# Mutating a nanobody against Modifier of suppressor tRNAs

Target, Modifier of suppressor tRNAs: MKNDQVYIVNGRKAVFRAKTERGIISTYPIAEFTFEDGEQIKIKYVPLSQTYRFIGGEIDLDIYYEGGVWKLKS

Starting nanobody, numbered sequentially along its chain: QVQLQESGGGLVQPGGSLRLSCAASGDISGIDSVGWYRQAPGHQRELVAVKQSSGSTDYTESVKGRFTISRDNARKMVYLQMNSLKPEDTAVYYCNAKRIIRGYDYTITKVYWGQGTQVTVSS

Structure prediction before any mutation:
């Protein structure tokens, strides 16, 4: 995925940008989508999360972080 | 979907008080945090106050003891009480809401913003 490209997210156009969030031990990768009205969806990759919830219906992209980049599952 | 609309900004003298209001529309039952941010000309948008759904609050150092965030879920309102206002508090104030969905290796945050309300503190 490339910065400043438009993707369809939950049926709406959004601009993608790869970002990072600084944590105590490491930096976490962020996939940020910004919609036309300023709404945002941020996806943080946090391996070995202690909390698991079903997230079906929250985002319709099959997106993941691998090899230092954000990818769409084929 | 959540929509936010701020009100209550204006011109006030140093030492004065203002109460900002943020009306939320849509389904706010799943909102994990509400907050206020501000942006002065030539500066980045900064956090002012945040209130978690747990009831926990936090404030930027420069407003501690002067500003109070509160939330009325029944009325779908978020408030910022601003006391002892100073010229450095002059900014556009933005209401913010976040919904956080946690997966196994990923966390999703949905972020909603209001359009902003101007606060000007000058003599």
């Amino acid at each position: 995925m490339k910065n400043d490209q438009v993707y369809i997210v939950n049926g709406r156009k959004a601009v993608f940008r790869a970002k990072t969030e600084r944590g105590i031990i490491s930096t976490y990768p962020i996939a940020e989508f910004t919609f036309e009205d300023g709404e945002q969806i941020k996806i943080k990759y946090v391996p070995l999360s202690q909390t698991y919830r079903f997230i079906g219906g929250e985002i319709d992209l099959d997106i993941y972080y691998e090899g230092g980049v954000w990818k769409l599952k084929s | 979907q959540v929509q936010l609309q701020e009100s209550g900004g204006g011109l006030v003298q140093p030492g004065g008080s203002l109460r900002l209001s943020c009306a939320a529309s849509g389904d706010i039952s799943g909102i994990d945090s509400v907050g206020w941010y501000r942006q002065a000309p030539g500066h980045q948008r900064e956090l002012v106050a945040v209130k978690q759904s747990s009831g926990s609050t936090d404030y930027t150092e420069s407003v501690k003891g002067r500003f109070t965030i509160s939330r009325d879920n029944a009325r779908k309102m978020v408030y910022l009480q601003m006391n002892s206002l100073k010229p450095e508090d002059t900014a556009v104030y933005y209401c913010n809401a976040k919904r956080i969905i946690r997966g196994y290796d990923y966390t999703i945050t949905k972020v909603y913003w209001g359009q902003g309300t101007q606060v000007t503190v000058s003599s």

All structures and binding outcomes described here are computed predictions, and none has been measured.

## 1. Mutant Y104T, I108L

Together, Y104T and I108L are predicted to impair binding severely. Both lie in the binder's third complementarity-determining region (CDR3). Binder Tyr104 only grazes the target loop around Ser49, while Ile108 rests against target Ile43 and Ile55. The mutant cannot be placed reliably on the target. Leucine branches differently from isoleucine and may fit this hydrophobic patch poorly, but the effects of the two mutations cannot be separated. The starting sequence remains the working design.

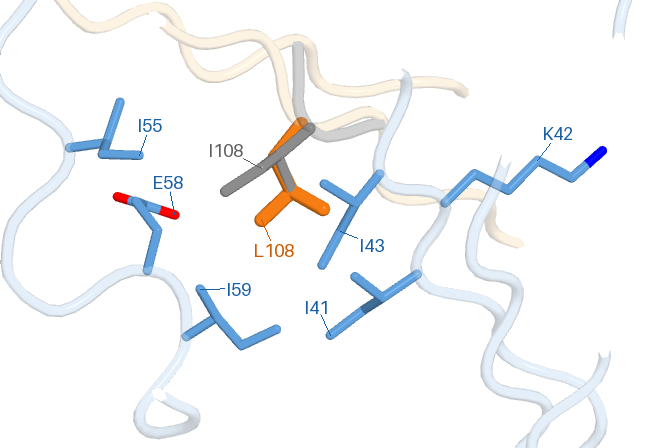
I108L, overlaid on the earlier pose near target Ile43 and Ile55, with the old side chain gray, the new one orange and target residues blue. Throughout, dashed lines are the polar contacts of just the one model drawn; the text goes by what most predictions agree on, which may be fewer bonds.

## 2. Mutant Y106Q

Predicted affinity is far lower with Y106Q. In the working design, Tyr106 nestles among target Ile43, Tyr45, Tyr64 and Trp70 and hydrogen-bonds to the backbone of Tyr65. Glutamine can also form hydrogen bonds, but it lacks the broad ring that probably suits this largely aromatic pocket. No credible binding geometry emerges, and tyrosine stays.

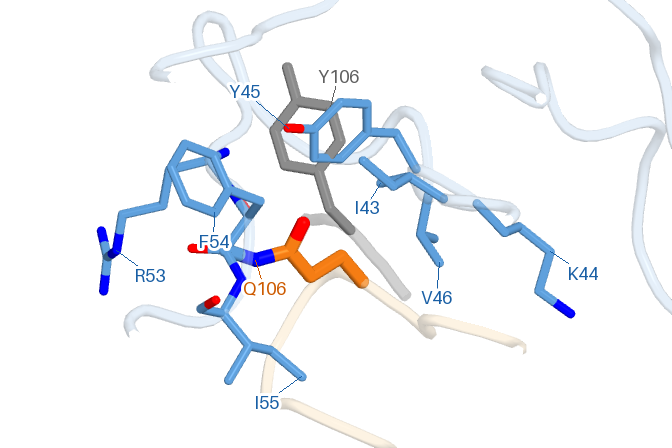
Y106Q, shown with target Ile43, Tyr45, Arg53 and Phe54.

## 3. Mutant V111F

The mutation V111F is predicted to be very harmful. Binder Val111 pairs its backbone with that of target Gln40 and lies against Gln40 and Lys42. Valine is compact and β-branched, which suits an extended strand, and a phenyl ring may be too bulky here. The mutant's position on the target is too uncertain to confirm this, and the mutation is dropped.

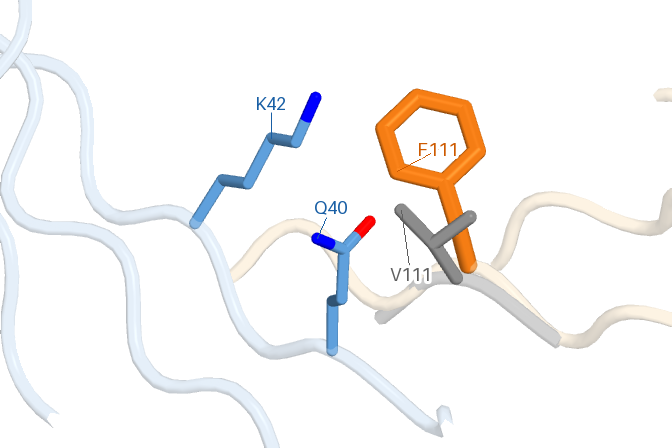
V111F, superimposed on the earlier pose beside target Gln40 and Lys42.

## 4. Mutant D105R

D105R is predicted to improve binding. The binder's Asp105 lies against target Tyr45 and Pro47 and hydrogen-bonds to the backbones of Val46 and Leu48. Arg105 keeps the backbone pairing with Val46 and loses the Leu48 bond, while gaining a hydrogen bond to Tyr45 and a backbone pairing with Ser49. Nearby, binder Ile101 comes into contact with target Arg53.

Although the charge is reversed, no salt bridge appears, so the benefit may come from a better seating of CDR3 along the target loop. This mutant becomes the working design.

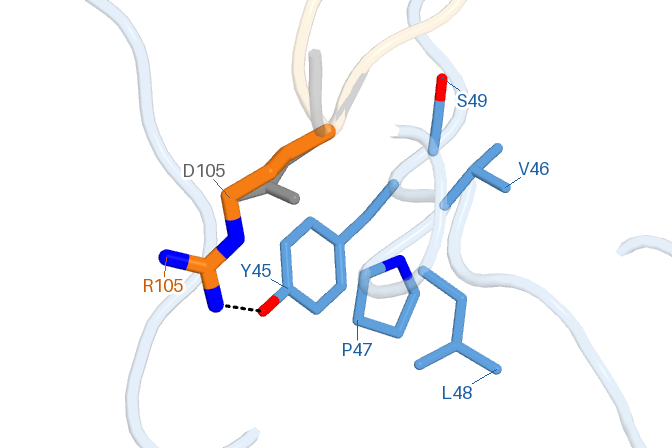
D105R alongside the target segment from Tyr45 to Ser49.

## 5. Mutant Y104F, Y106T

Combining Y104F with Y106T gives a much lower predicted affinity. Binder Tyr104, which now leans on target Gln50, loses only its hydroxyl group, whereas Tyr106 loses the ring that reaches target Tyr64 and Trp70. The complex has no dependable arrangement. Given Y106Q, the threonine is the likelier cause, although this pair does not isolate it. Neither mutation is kept.

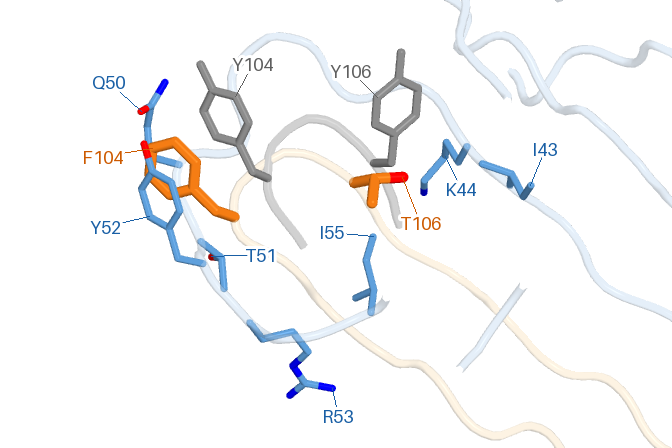
Y106T and Y104F, overlaid on the earlier pose with target Ile43, Gln50, Tyr52 and Arg53.

## 6. Mutant I108Y

On its own, I108Y is predicted to impair binding greatly. Ile108 of the working design sits against target Ile55 and Glu58, and its neighbours Thr107 and Thr109 pair with the target's backbone. A residue held on both sides probably has little freedom to accommodate a large, rigid ring. The mutant finds no convincing placement, so isoleucine is retained.

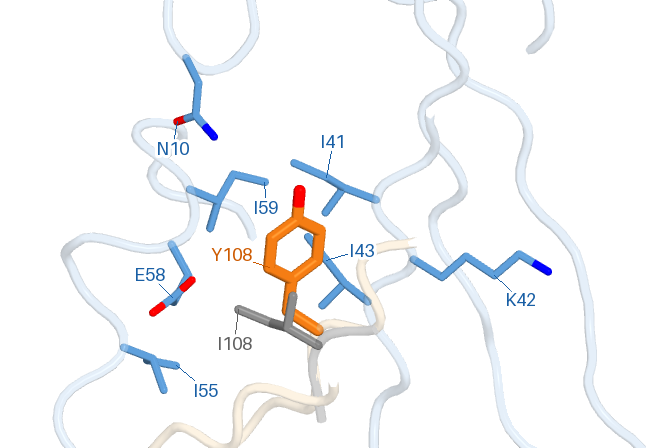
I108Y, placed on the earlier pose among target Ile41, Ile43, Ile55 and Glu58.

## 7. Mutant Y104K, R105V

The pair Y104K and R105V is predicted to be strongly harmful. Binder Lys104 gives up the contact with target Gln50 and merely brushes Val46 and Leu48. Binder Val105 touches target Tyr45 and still pairs with Val46, but the hydrogen bonds to Tyr45 and Ser49 are gone.

The changes spread: binder Gly103 loses its backbone hydrogen bond to target Ser49, and target Arg53 now meets binder Tyr106 instead of Ile101. A looser hold on the target loop is a plausible explanation, to which either mutation could contribute. Both are discarded.

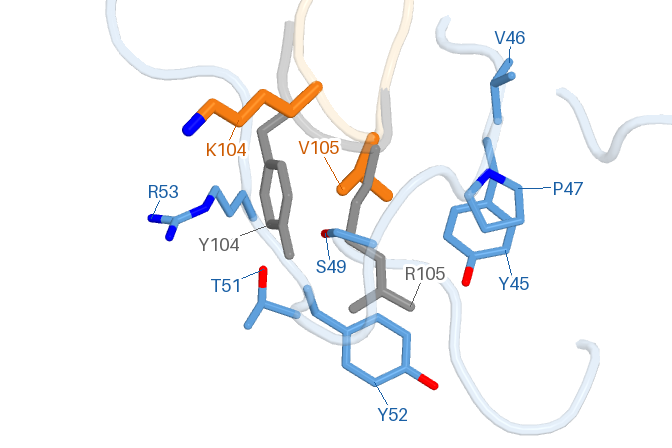
R105V and Y104K near target Tyr45, Val46, Ser49 and Arg53.

## 8. Mutant R102K

R102K is predicted to be harmless, with binding about unchanged. Binder Arg102 only skims target Thr51 and Arg53, and lysine has a similarly faint contact with Arg53. Exchanging one long, positive side chain for another probably matters little at the fringe of the interface. With no clear gain, the working design keeps Arg102.

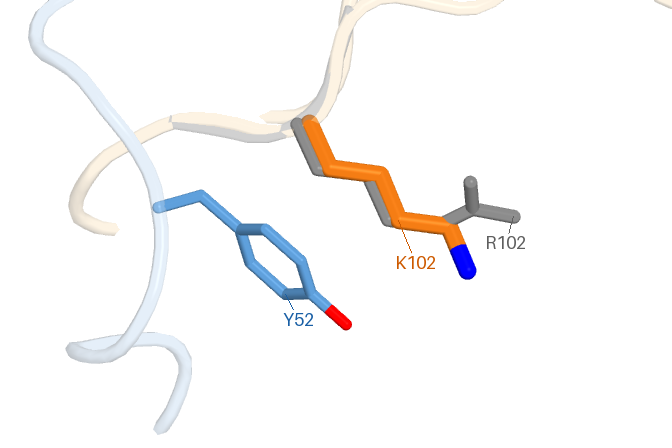
R102K, shown with target Tyr52.

## 9. Mutant Y106P

With Y106P, predicted affinity is sharply lower. Proline cannot reproduce the binder tyrosine's reach toward target Tyr64 and Trp70 or its hydrogen bond to Tyr65. It also restricts the backbone and lacks an amide hydrogen, which may disturb the strand pairing next door. No reliable complex is obtained, and the mutation is set aside.

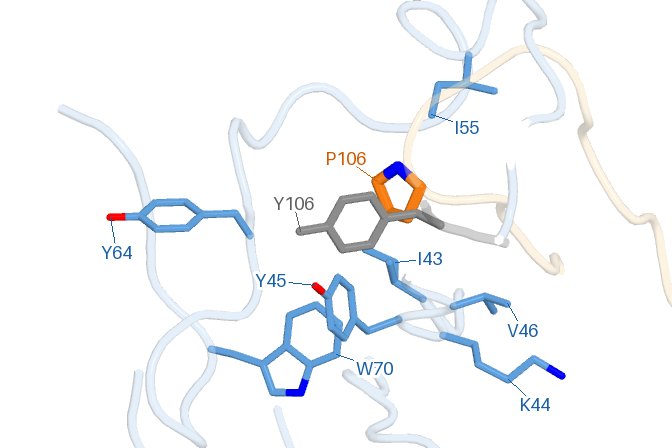
Y106P, superimposed on the earlier pose with target Ile43, Tyr45, Tyr64 and Trp70.

## 10. Mutant Y106W

Y106W is predicted to be highly harmful. Tryptophan keeps binder position 106 aromatic, but it is larger than tyrosine and places its hydrogen-bond donor differently. The mutant has no well-defined binding mode, which suggests that the pocket around target Tyr45 and Trp70 selects for shape and hydrogen-bond geometry as well as for a ring. Tyr106 remains.

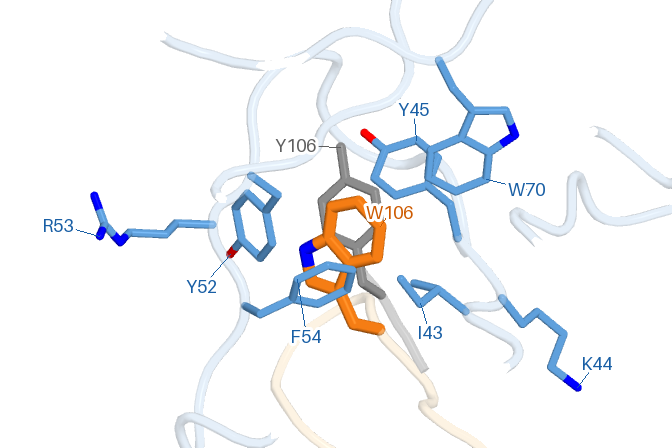
Y106W, shown with target Ile43, Tyr45, Phe54 and Trp70.

## 11. Mutant R99M, I108D

R99M and I108D together are predicted to impair binding drastically. Binder Arg99 has only marginal contact with target Glu58, while Ile108 rests on Ile55 and Glu58. The pair removes a positive charge near that glutamate and puts a negative one in place of a hydrophobic side chain. Repulsion and lost packing are both plausible, but the mutant's placement is unreliable and neither mutation is tested alone. The working design is unchanged.

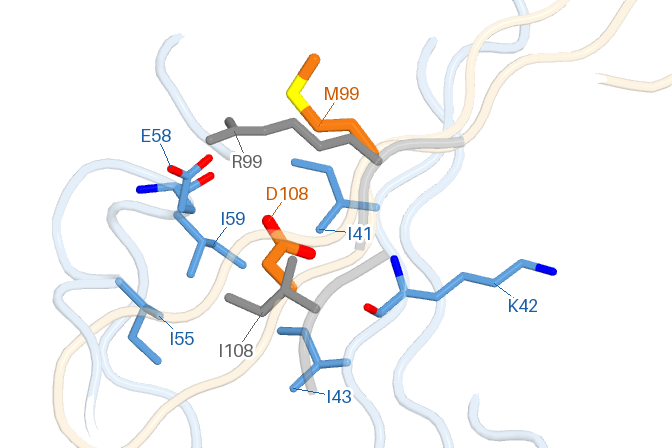
I108D and R99M, overlaid on the earlier pose near target Ile43, Ile55 and Glu58.

## 12. Mutant G103Y

Predicted affinity is much lower for G103Y. Binder Gly103 makes a backbone hydrogen bond to target Ser49, and tyrosine trades it for contact with Phe54. Binder Arg105 also loses its pairing with Ser49, while binder Ile101 and Ile108 part from target Arg53 and Ile55, respectively. Glycine may allow a turn or close approach that a bulky residue prevents, and it is retained.

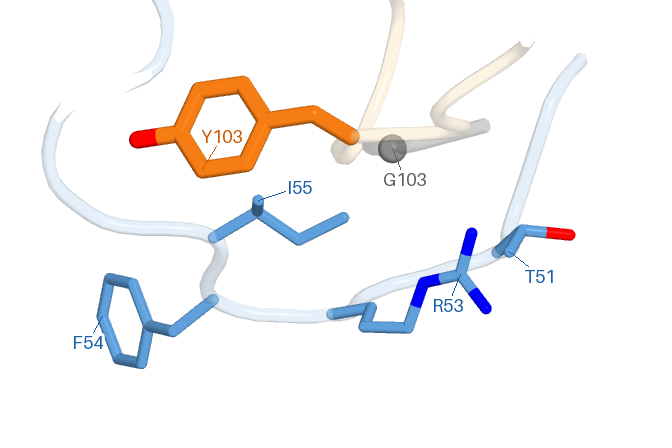
G103Y beside target Thr51, Arg53, Phe54 and Ile55.

## 13. Mutant R105L

The mutation R105L is predicted to impair binding markedly. Binder Arg105 hydrogen-bonds to target Tyr45 and pairs with the backbones of Val46 and Ser49. Leucine could in principle keep the backbone bonds, yet the mutant cannot be positioned with confidence. Arginine's length or polar tip may therefore help to organize this stretch, and Arg105 stays.

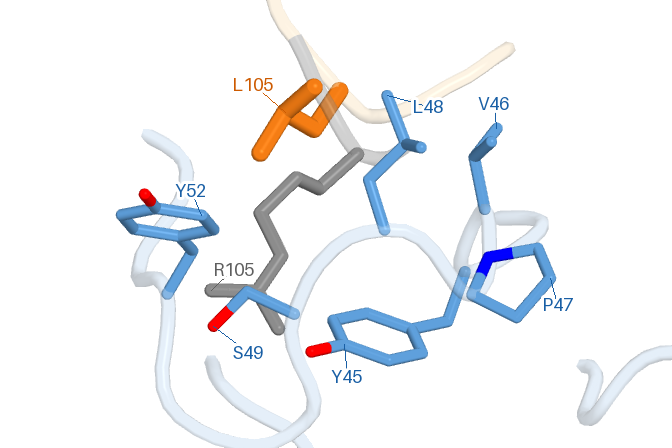
R105L near target Tyr45, Val46, Pro47 and Ser49.

## 14. Mutant R105G

R105G is predicted to be very harmful. Binder Gly105 still pairs with target Val46 but has no bond to Tyr45 or Ser49. Binder Gly103 also releases Ser49, Ile101 leaves target Arg53, and target Ile43 meets binder Ile108 instead of Tyr106. As with leucine, the side chain appears to influence how the surrounding backbone sits, and glycine's flexibility may add to the cost. The mutation is not carried forward.

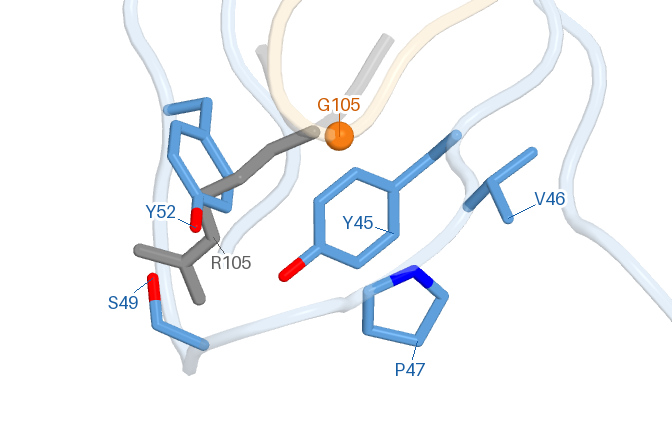
R105G, shown with target Tyr45, Val46, Ser49 and Tyr52.

## 15. Mutant I108E

For I108E, predicted affinity is far lower. Whereas binder Ile108 touches target Ile55 and Glu58, the glutamate lies against Ile41, Ile43, Gly57, Glu58 and Ile59 and hydrogen-bonds to the backbones of Glu58 and Ile59. Binder Ile101 loses contact with target Arg53.

The new contacts put a carboxylate among hydrophobic side chains and close to the negative charge of target Glu58. Repulsion and the cost of stripping water from that charge probably outweigh the added bonds. Ile108 is kept.

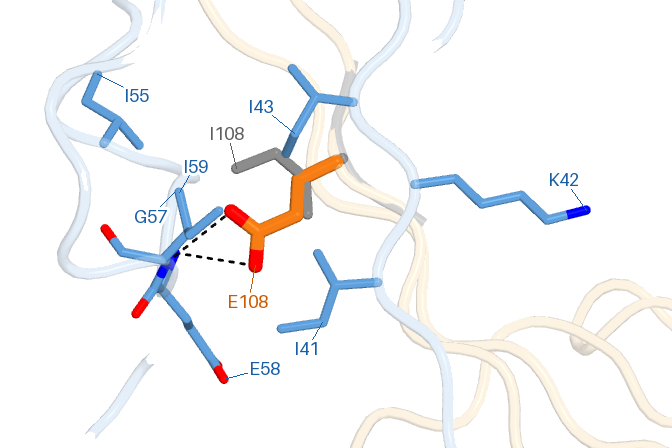
I108E among target Ile41, Ile43, Gly57, Glu58 and Ile59.

## 16. Mutant I101L, Y104S

The combination of I101L and Y104S is predicted to impair binding severely. Binder Leu101 stays against target Glu58 but exchanges Arg53 for Ile55. Binder Ser104 no longer rests on target Gln50 and only skirts the surrounding loop. Binder Ile108 loses target Ile55, and Arg105 loses its pairing with target Ser49. Leucine may displace Ile108, or serine may let the loop shift; the pair cannot distinguish these possibilities. Neither mutation is adopted.

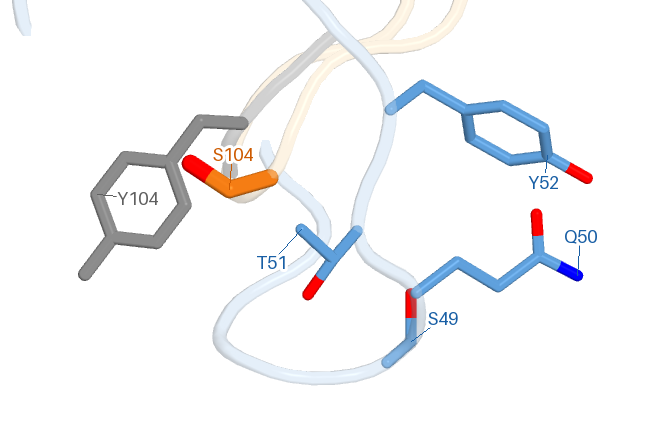
Y104S beside the target segment from Ser49 to Tyr52.

## 17. Mutant Y104N, Y112W

Y104N and Y112W together are predicted to be helpful. Binder Asn104 replaces the tyrosine's packing against target Gln50 with glancing contacts to Ser49, Gln50 and Thr51. Binder Trp112 lies against target Glu39, just as Tyr112 does. These contacts do not explain the gain, and neither mutation can be credited alone. Both enter the working design.

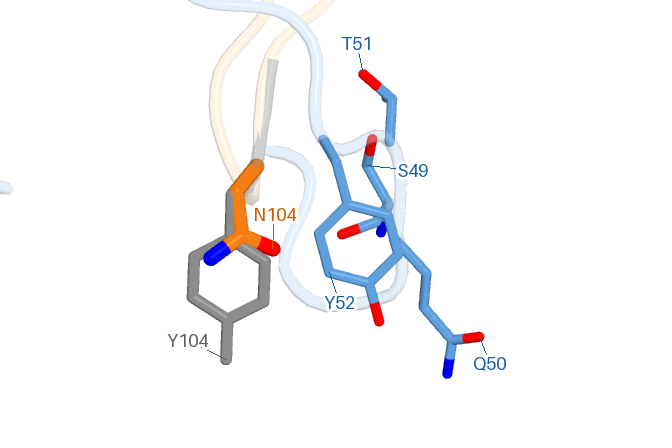
Y104N near target Ser49, Gln50, Thr51 and Tyr52.

## The resulting design and what the target wants

The best design is mutant 17, which carries Y104N, D105R and Y112W. Its predicted affinity is much higher than that of the starting nanobody, although confidence in its modelled interface is only moderate.

Final sequence: QVQLQESGGGLVQPGGSLRLSCAASGDISGIDSVGWYRQAPGHQRELVAVKQSSGSTDYTESVKGRFTISRDNARKMVYLQMNSLKPEDTAVYYCNAKRIIRGNRYTITKVWWGQGTQVTVSS

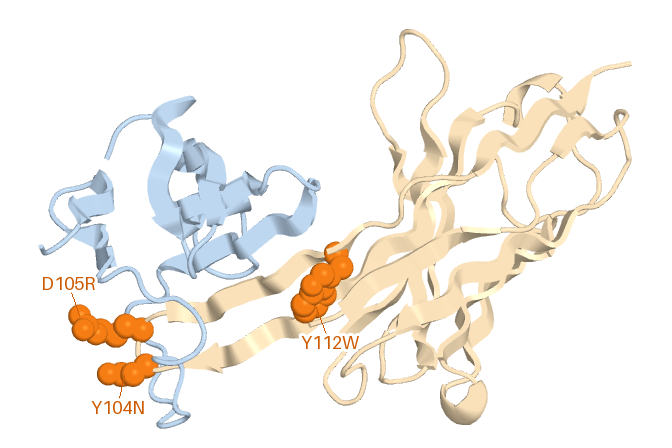
The whole final complex, with the target pale blue, the binder pale orange and the side chains changed by Y104N, D105R and Y112W as orange spheres.

The predictions favor a CDR3 that runs alongside a target strand, with binder Arg105, Thr107, Thr109 and Val111 pairing with the backbones of target Val46, Lys44, Lys42 and Gln40. On this frame they favor tyrosine at binder position 106, against target Ile43, Tyr45 and Trp70, and compact, β-branched hydrophobic residues at 108 and 111. Binder Lys110 supplies a salt bridge to target Glu58, although no mutant tests it.

At the target loop, the predictions favor glycine at binder position 103 and arginine at 105, both bonded through their backbones to target Ser49. In the final model, Arg105 rests on target Pro47 and lacks the Tyr45 hydrogen bond, so that bond seems dispensable. Binder position 102 tolerates lysine, and Asn104 and Trp112 are supported only as a pair.

The predictions argue against replacing binder Tyr106, even with tryptophan, against bulky rings at 103, 108 or 111, against glycine or leucine at 105, and against a negative charge at 108 beside target Glu58.